# Side-chain swaps in a minibinder for quercetin 2,3-dioxygenase

The target was quercetin 2,3-dioxygenase from Gammaproteobacteria.

Target sequence: MAIQPIIKRAQEGKWLNVLGMQLQFLCTSDDTQGRYSSMLNTVPKGCGAPPHQHPWDEAFYVLKGEVEFQVGDEVYLLKPGDYILSPADTTHAFTGLSDEEGLMIAFESPGHSHRFFKEINDTVTQLPNDLVKMPAIGQRHKVTFVSQQDKR

Starting minibinder: MSEGKVKILKDDEEALILETNYGDYKVDIVYAKEYKEAWVLIKDLKDEDVSHILAMNEEGDELVRNVKNVKDLEKLREFVLRVLKIVRR

Here is the predicted structure of the unmutated complex.
Amino acid sequence: MAIQPIIKRAQEGKWLNVLGMQLQFLCTSDDTQGRYSSMLNTVPKGCGAPPHQHPWDEAFYVLKGEVEFQVGDEVYLLKPGDYILSPADTTHAFTGLSDEEGLMIAFESPGHSHRFFKEINDTVTQLPNDLVKMPAIGQRHKVTFVSQQDKR
Amino acid sequence: MSEGKVKILKDDEEALILETNYGDYKVDIVYAKEYKEAWVLIKDLKDEDVSHILAMNEEGDELVRNVKNVKDLEKLREFVLRVLKIVRR
């Protein structure tokens, strides 16, 4: 079956809450037969994604605010209009820096993250207790968190 | 620092959940026993809208750091590790 056209109007999307960060899928893996997905992420100051890696490409385009990215061993400051690609199996992280809440559009290929974030939104709702579920969710979705190192 | 007693909120086969105060923070430690991972919710007692998430394995390797402006974060992380070592008995 061919992928069908999708239109998502700005005010129509459903926001997921993932550990205090909000995101909205514009296009999911179900829409694209797994080929890719895309989402809007809010990035409040000091919040973001810790260093992690996964077997799919992920790219980001900043719409509002300023966001610091780690990709591999390098650190970049992204401002509105800036783009970064984190290739598959590359350690990456990001943190909101500006008082204005960051907003990004993210792209993934293949599109694997929708089920991961949806499961967190749907099942990790009673804090702190539901945090016990996070290790299993990470394993099921092949998200690997990377040690910040330095245990010499 | 002698801050708050450690309260056990839950202790079953899947999880040990502890709550304590550390300085200006309320700290809930959720130890997932099967995975040997600690997931930590940190709430700023002076700014109730601010919550932070930290996760680590039992060796102290950081798995998740979603925090902002936590005072003395490394000392708080060491405190969590000490608590985990005591209660994993």

All structures and binding outcomes here are computed predictions, and none comes from an experiment.

## 1. Leu41→Tyr + Glu62→Gly

Binder Leu41, on the fourth strand, lay against target Leu127 and Pro128, while Glu62, in a loop, only grazed target Val146 and Ser147. When this mutant was examined for binding, the result was a predicted gain over the starting design. It became the reference, the best design so far and the basis for further swaps.

Tyr41 rested on Pro128, and Gly62 stayed at the fringe. The binder also settled differently: its Trp39 reached target Phe145 in place of its Val64, and its Leu63 met target Pro51. An aromatic ring stacks well on proline, and glycine allows a loop more conformations, so either swap could have helped.

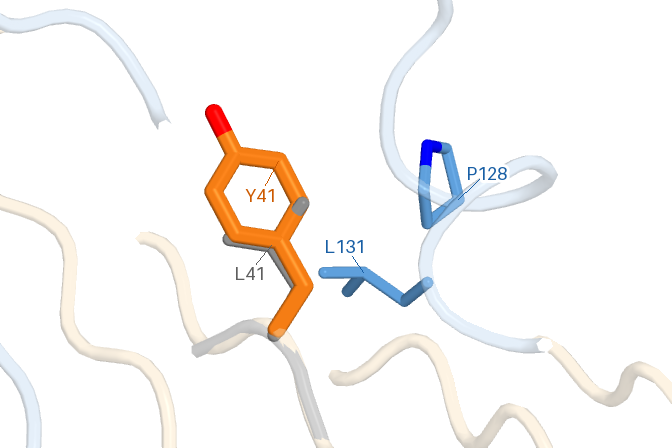
Leu41→Tyr near target Pro128 and Leu131, with the old binder laid onto the new pose, the old side chain gray, the new one orange and target residues blue. The close-ups each come from a single predicted structure, whose polar contacts are dashed; the text counts only contacts that most of the models share.

## 2. Tyr35→Phe

Binder Tyr35 sat in a loop, touching Pro135, Ala136 and Gln139 on a helical stretch of the target. The prediction for phenylalanine here was enhanced binding, and the mutant became the reference.

Phe35 kept Pro135 and Ala136 but let go of Gln139. Only a hydroxyl had been removed, so a plain ring may have suited this small nonpolar patch better, although the contacts alone did not explain the gain.

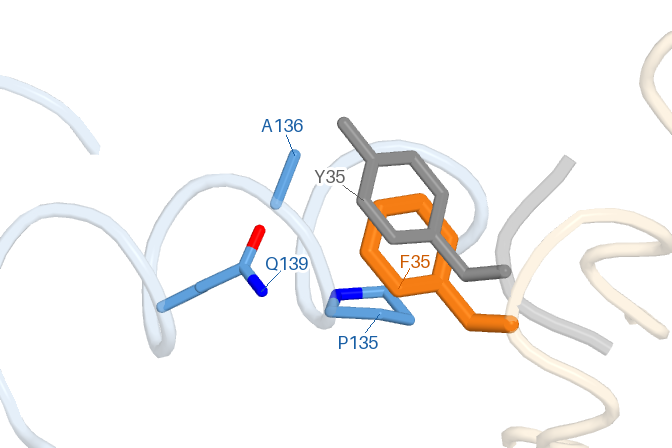
Tyr35→Phe beside target Pro135, Ala136 and Gln139.

## 3. Met56→Tyr + Glu78→Lys

Met56, on the binder's fifth strand, brushed target Val146, and Glu78, on its helix, had no lasting contact with the target. Together the swaps made for a worse predicted binder, and the reference stood.

Neither new side chain engaged the target, and binder Glu37 lost its contact with Val146. A rigid ring may have fitted poorly where flexible methionine had been, but this mutant could not separate that from the charge reversal at 78.

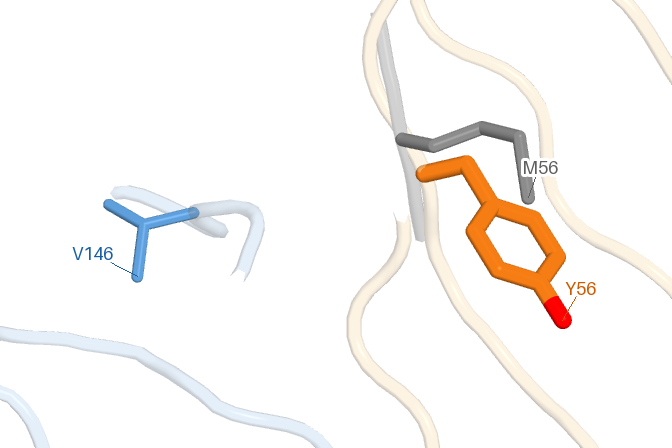
Met56→Tyr near target Val146.

## 4. Ser2→Glu + Glu37→Gln

Binder Ser2 made no persistent contact, whereas Glu37, on the fourth strand, leaned on target Pro135 and Val146. Computed binding came out at parity with the reference, and neither swap was kept.

Glu2 stayed off the interface, and Gln37 held the same two partners. Glutamine retains the length and methylene groups of glutamate, which were probably more relevant to these nonpolar neighbours than the charge.

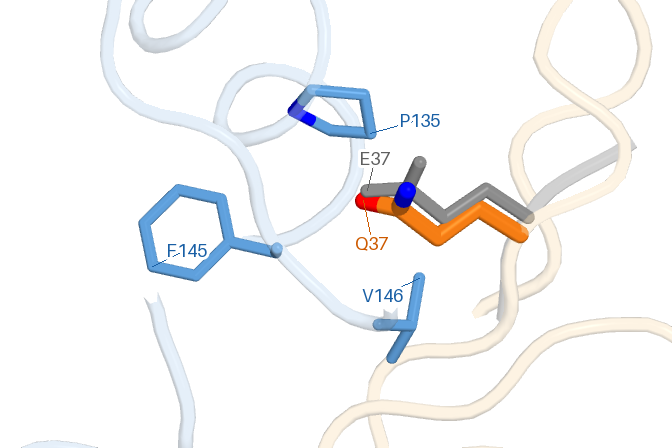
Glu37→Gln among target Pro135, Phe145 and Val146.

## 5. Ala38→Ile + Met56→Tyr

Ala38, on the binder's fourth strand, did not engage the target, and Met56 had only its light touch on target Val146. The predicted call was sharply reduced binding, so the reference was unchanged.

Neither Ile38 nor Tyr56 held on to the target, and the binder moved. Its Phe35 reached target Gln139 and its Gly62 formed a backbone-to-backbone hydrogen bond with target Gln148, but its Glu37 and Asn57 both lost Val146. Neighbouring side chains on a strand point opposite ways, so Ile38 probably faced the binder's own core, where extra bulk could have distorted the sheet.

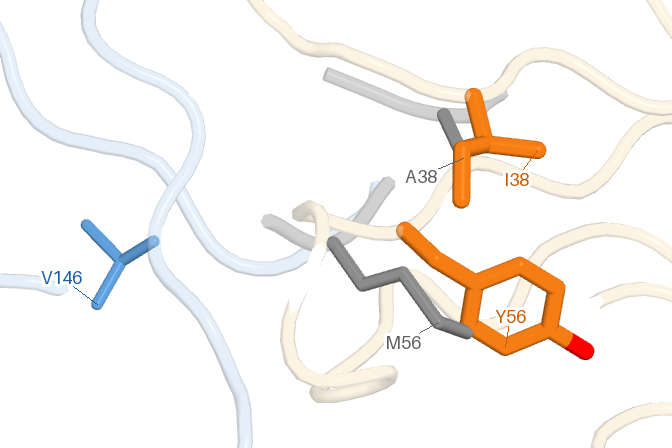
Ala38→Ile + Met56→Tyr, with target Val146.

## 6. Trp39→Leu

Trp39, on the binder's fourth strand, spanned target Pro50, Leu131, Met134, Pro135 and Phe145. Leucine made for a weaker binder in the model and was not retained.

Leu39 kept the helical residues Leu131, Met134 and Pro135 but fell short of Pro50 and Phe145. A new contact between binder Phe35 and target Gln139 did not compensate. Hydrophobicity alone was evidently not enough: the broad indole seemed necessary to bridge the helix and the loops beside it.

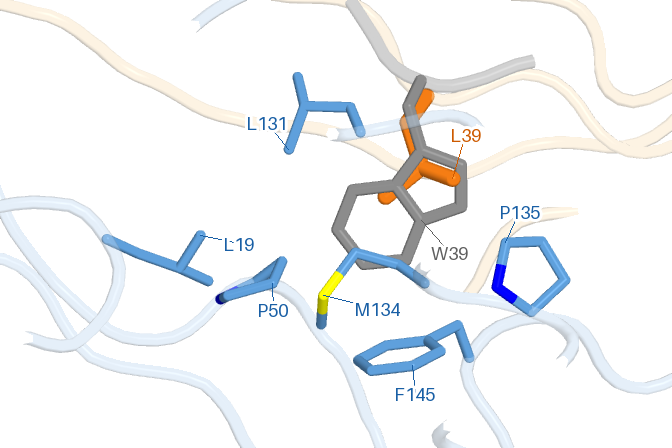
Trp39→Leu among target Leu19, Pro50, Leu131, Met134, Pro135 and Phe145.

## 7. Met56→Tyr

Here binder Met56, with its glancing contact on target Val146, was replaced on its own. The result was a predicted loss relative to the reference, which stayed in place.

Tyr56 again found no partner, and binder Glu37 again lost Val146, as in both earlier mutants containing this swap. The tyrosine was therefore enough to do harm, perhaps by disturbing how the sheet met that loop. Glu78→Lys was not needed to explain mutant 3, while the much larger drop in mutant 5 pointed to an added cost from Ala38→Ile.

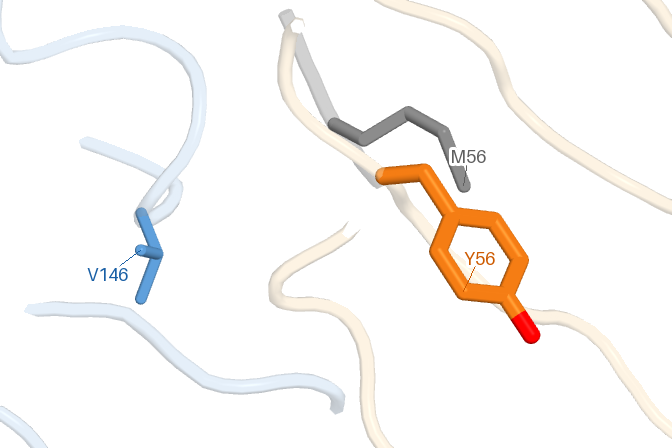
Met56→Tyr on its own, near target Val146.

## 8. Asp28→Glu + Ile53→Val

Binder Asp28, on the third strand, touched target Pro128, and Ile53, on the fifth, nestled against target Leu19 and Leu131. This pair was predicted to reduce binding and was dropped.

Glu28 still met Pro128, but Val53 lost Leu19 and only skimmed Leu131. Removing a carbon from between two leucines plausibly loosened the hydrophobic packing, though a cost from the longer acid at 28 could not be excluded.

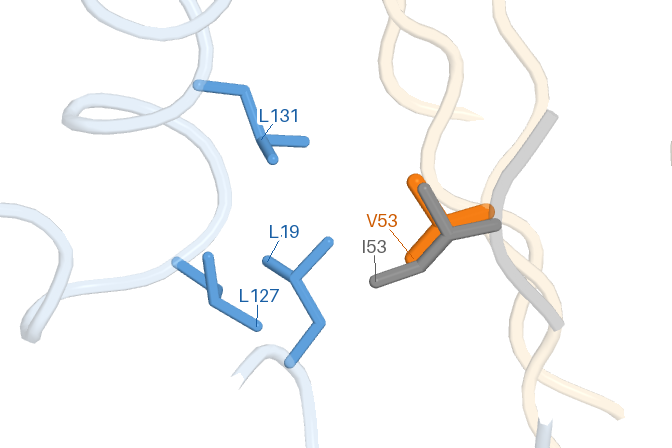
Ile53→Val near target Leu19, Leu127 and Leu131.

## 9. Phe35→Tyr + Lys68→Gln

Binder Phe35 covered target Pro135 and Ala136, and binder Lys68, in a loop, made a hydrogen bond involving backbone with the target's Glu68. The swaps left an essentially unchanged binder by prediction, and the reference was retained.

Tyr35 covered the same pair. Gln68 lost the hydrogen bond and just reached target Thr95. Given mutant 2, restoring the hydroxyl might have been expected to cost something, so either the preference for phenylalanine was modest or the second swap offset it.

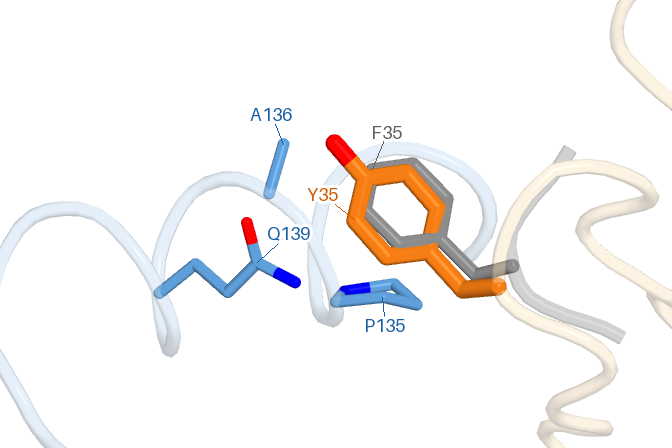
Phe35→Tyr beside target Pro135, Ala136 and Gln139.

## 10. Glu37→Gln + Asn69→Ile

Binder Glu37 lay against target Pro135 and Val146, and Asn69, in a loop, against target Thr95. Modelled binding showed a gain over the reference, and this mutant took its place with both swaps.

Gln37 kept its partners, while Ile69 moved onto target Lys45 and Gly46. Binder Val50 also gained Lys45, and binder His52 picked up Thr95. Isoleucine can lie along the aliphatic part of a lysine and over the exposed backbone of a glycine. Since Glu37→Gln had made little difference in mutant 4, Ile69 was the likelier contributor, but it was never tried alone.

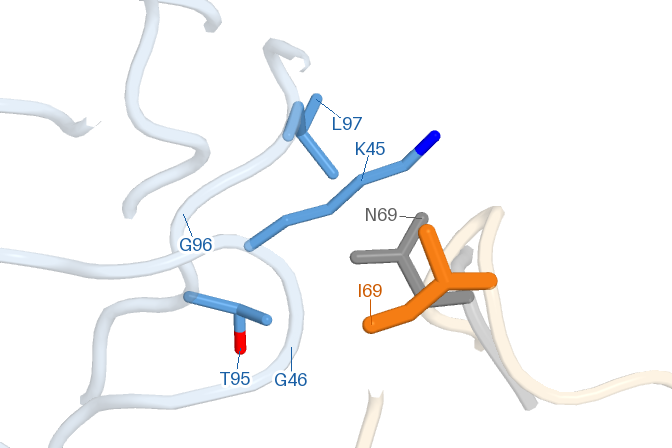
Asn69→Ile near target Lys45, Gly46, Thr95, Gly96 and Leu97.

## 11. Ala15→Ile + Ile17→Val

On the binder's second strand, Ala15 met target Val132 and Ile17 met target Asn129. The predicted call was no real effect on binding, and the swaps were not carried forward.

Ile15 stayed on Val132, Val17 scarcely reached Asn129, and binder Glu14 lost Val132. This edge of the sheet may simply have been tolerant, or added bulk at one position may have balanced lost bulk at the other.

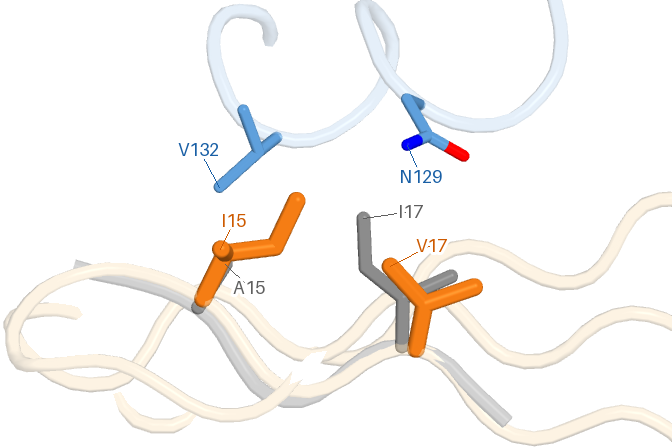
Ala15→Ile + Ile17→Val facing target Asn129 and Val132.

## 12. Phe35→Tyr + Ala55→Met

Binder Phe35 rested on target Pro135 and Ala136, while Ala55, on the fifth strand, lay just within reach of target Pro50, Phe145 and Val146. The combination made for a poorer predicted binder, and the reference held.

Locally it looked attractive: Tyr35 added a hydrogen bond to target Gln139, and Met55 pressed against Phe145 and Val146. However, binder Gln37 lost Val146, and the recently gained contacts of Val50 with target Lys45 and His52 with target Thr95 disappeared. Methionine may have propped the surfaces apart, although the tyrosine could have shared the blame.

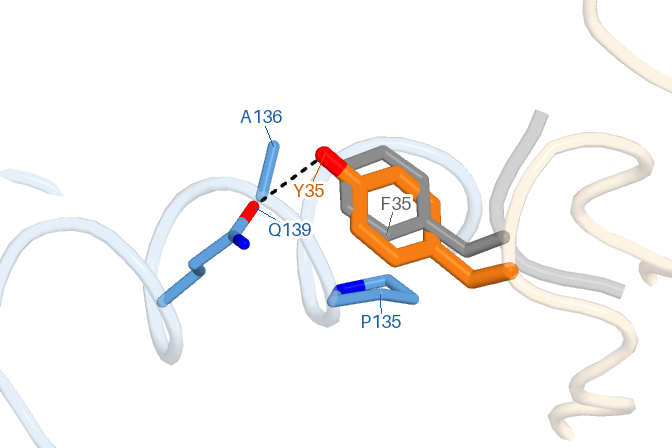
Phe35→Tyr, from the mutant also carrying Ala55→Met, beside target Pro135, Ala136 and Gln139.

## 13. Phe35→His + Arg65→Lys

Binder Phe35 sat over target Pro135 and Ala136, and Arg65, in a loop, formed a salt bridge with target Asp73 and touched target Val75. Predicted binding was level with the reference, which was kept.

His35 preserved the ring contacts and hydrogen-bonded to target Gln139. Lys65 gave up the salt bridge but lay along target Gln70, Asp73 and Val75, with a backbone hydrogen bond to Gln70, and binder Val64 gained target Pro51. These exchanges may have roughly cancelled. As in mutant 12, a hydrogen bond to Gln139 came with no net benefit.

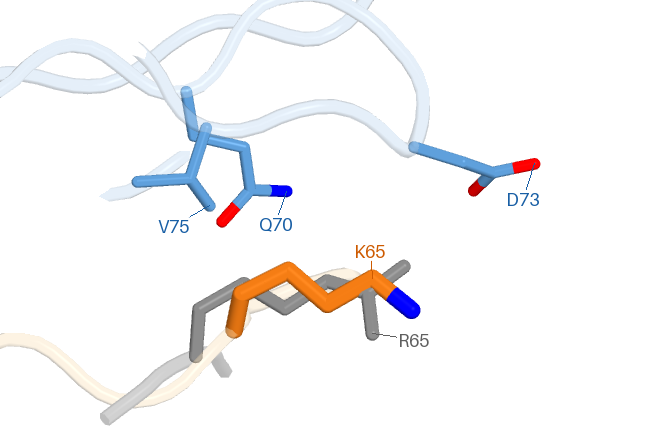
Arg65→Lys near target Gln70, Asp73 and Val75.

## 14. Tyr41→Ala + Val67→Ile

In the reference, binder Tyr41 covered target Leu127 and Pro128, and Val67, in a loop, grazed target Glu68 and Thr95. The model indicated reduced binding, and both swaps were set aside.

Ala41 lost both partners and retained only a faint touch on target Leu131. Ile67 settled against Thr95, binder Val64 gained target Pro51 and Ala93, and binder Arg65 made a backbone hydrogen bond with target Gln70, while binder Ile69 lost target Gly46. Uncovering Leu127 and Pro128 was the most plausible cost, though the pairing left that unproven.

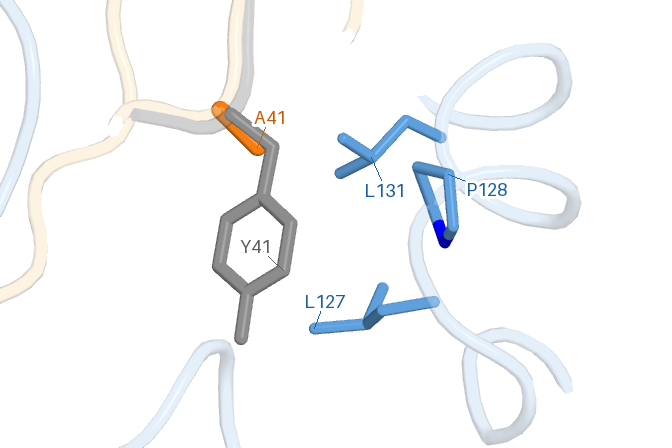
Tyr41→Ala near target Leu127, Pro128 and Leu131.

## 15. Asp28→Asn

Binder Asp28, on the third strand, bordered target Pro128. Asparagine made for a binder of much the same predicted strength, and the reference remained.

Asn28 kept the contact. The two side chains are similar in shape and proline offers no charge to pair with, so the acid was apparently dispensable.

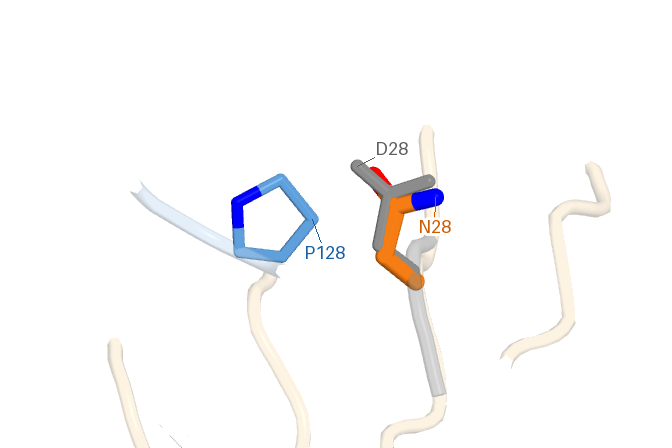
Asp28→Asn beside target Pro128.

## What the predictions favor against this target

The best design overall was mutant 10, which carried Tyr35→Phe + Glu37→Gln + Leu41→Tyr + Glu62→Gly + Asn69→Ile. It was predicted to bind far better than the starting design, with a confidently modelled interface.

Final minibinder: MSEGKVKILKDDEEALILETNYGDYKVDIVYAKEFKQAWVYIKDLKDEDVSHILAMNEEGDGLVRNVKIVKDLEKLREFVLRVLKIVRR

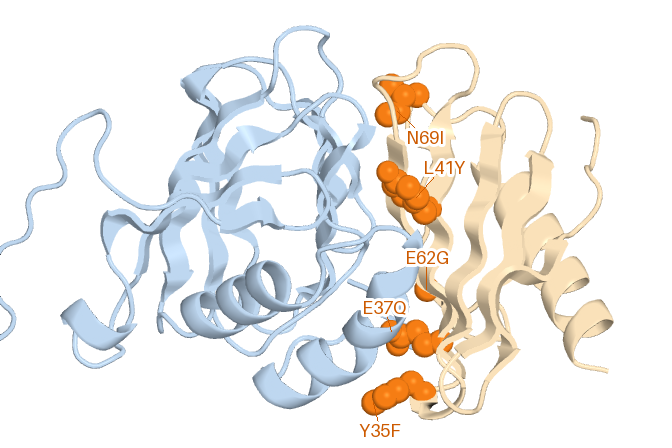
The whole final complex, with the target pale blue, the binder pale orange and the side chains that differ from the start as orange spheres.

The predictions favored a largely nonpolar sheet face laid over the target's helical stretch from Pro128 to Ala136. The clearest requirement was the broad ring of binder Trp39, reaching from that stretch to target Pro50 and Phe145. Binder Val30 and Ala32, never varied, lay along the same stretch. Position 35 carried a ring over target Pro135 and Ala136, with phenylalanine preferred to tyrosine in the one direct comparison. Paired swaps suggested keeping a large side chain such as tyrosine at binder 41, over target Leu127 and Pro128, and isoleucine at 53, against target Leu19.

A second patch, around target Lys45, Gly46 and Thr95, appeared to favor a branched hydrophobic residue at binder 69, supported by Val50 and His52. Charge seemed to matter little at binder 28 and 37, and the salt bridge from binder 65 to target Asp73 could be traded for other contacts.

The predictions argued against shrinking binder 39 and, less certainly, 41 or 53. They also disfavored tyrosine at 56, isoleucine at 38 and probably methionine at 55. Every mutant with added bulk at one of those three positions lost the contact between binder 37 and target Val146, and new hydrogen bonds elsewhere did not rescue its predicted binding.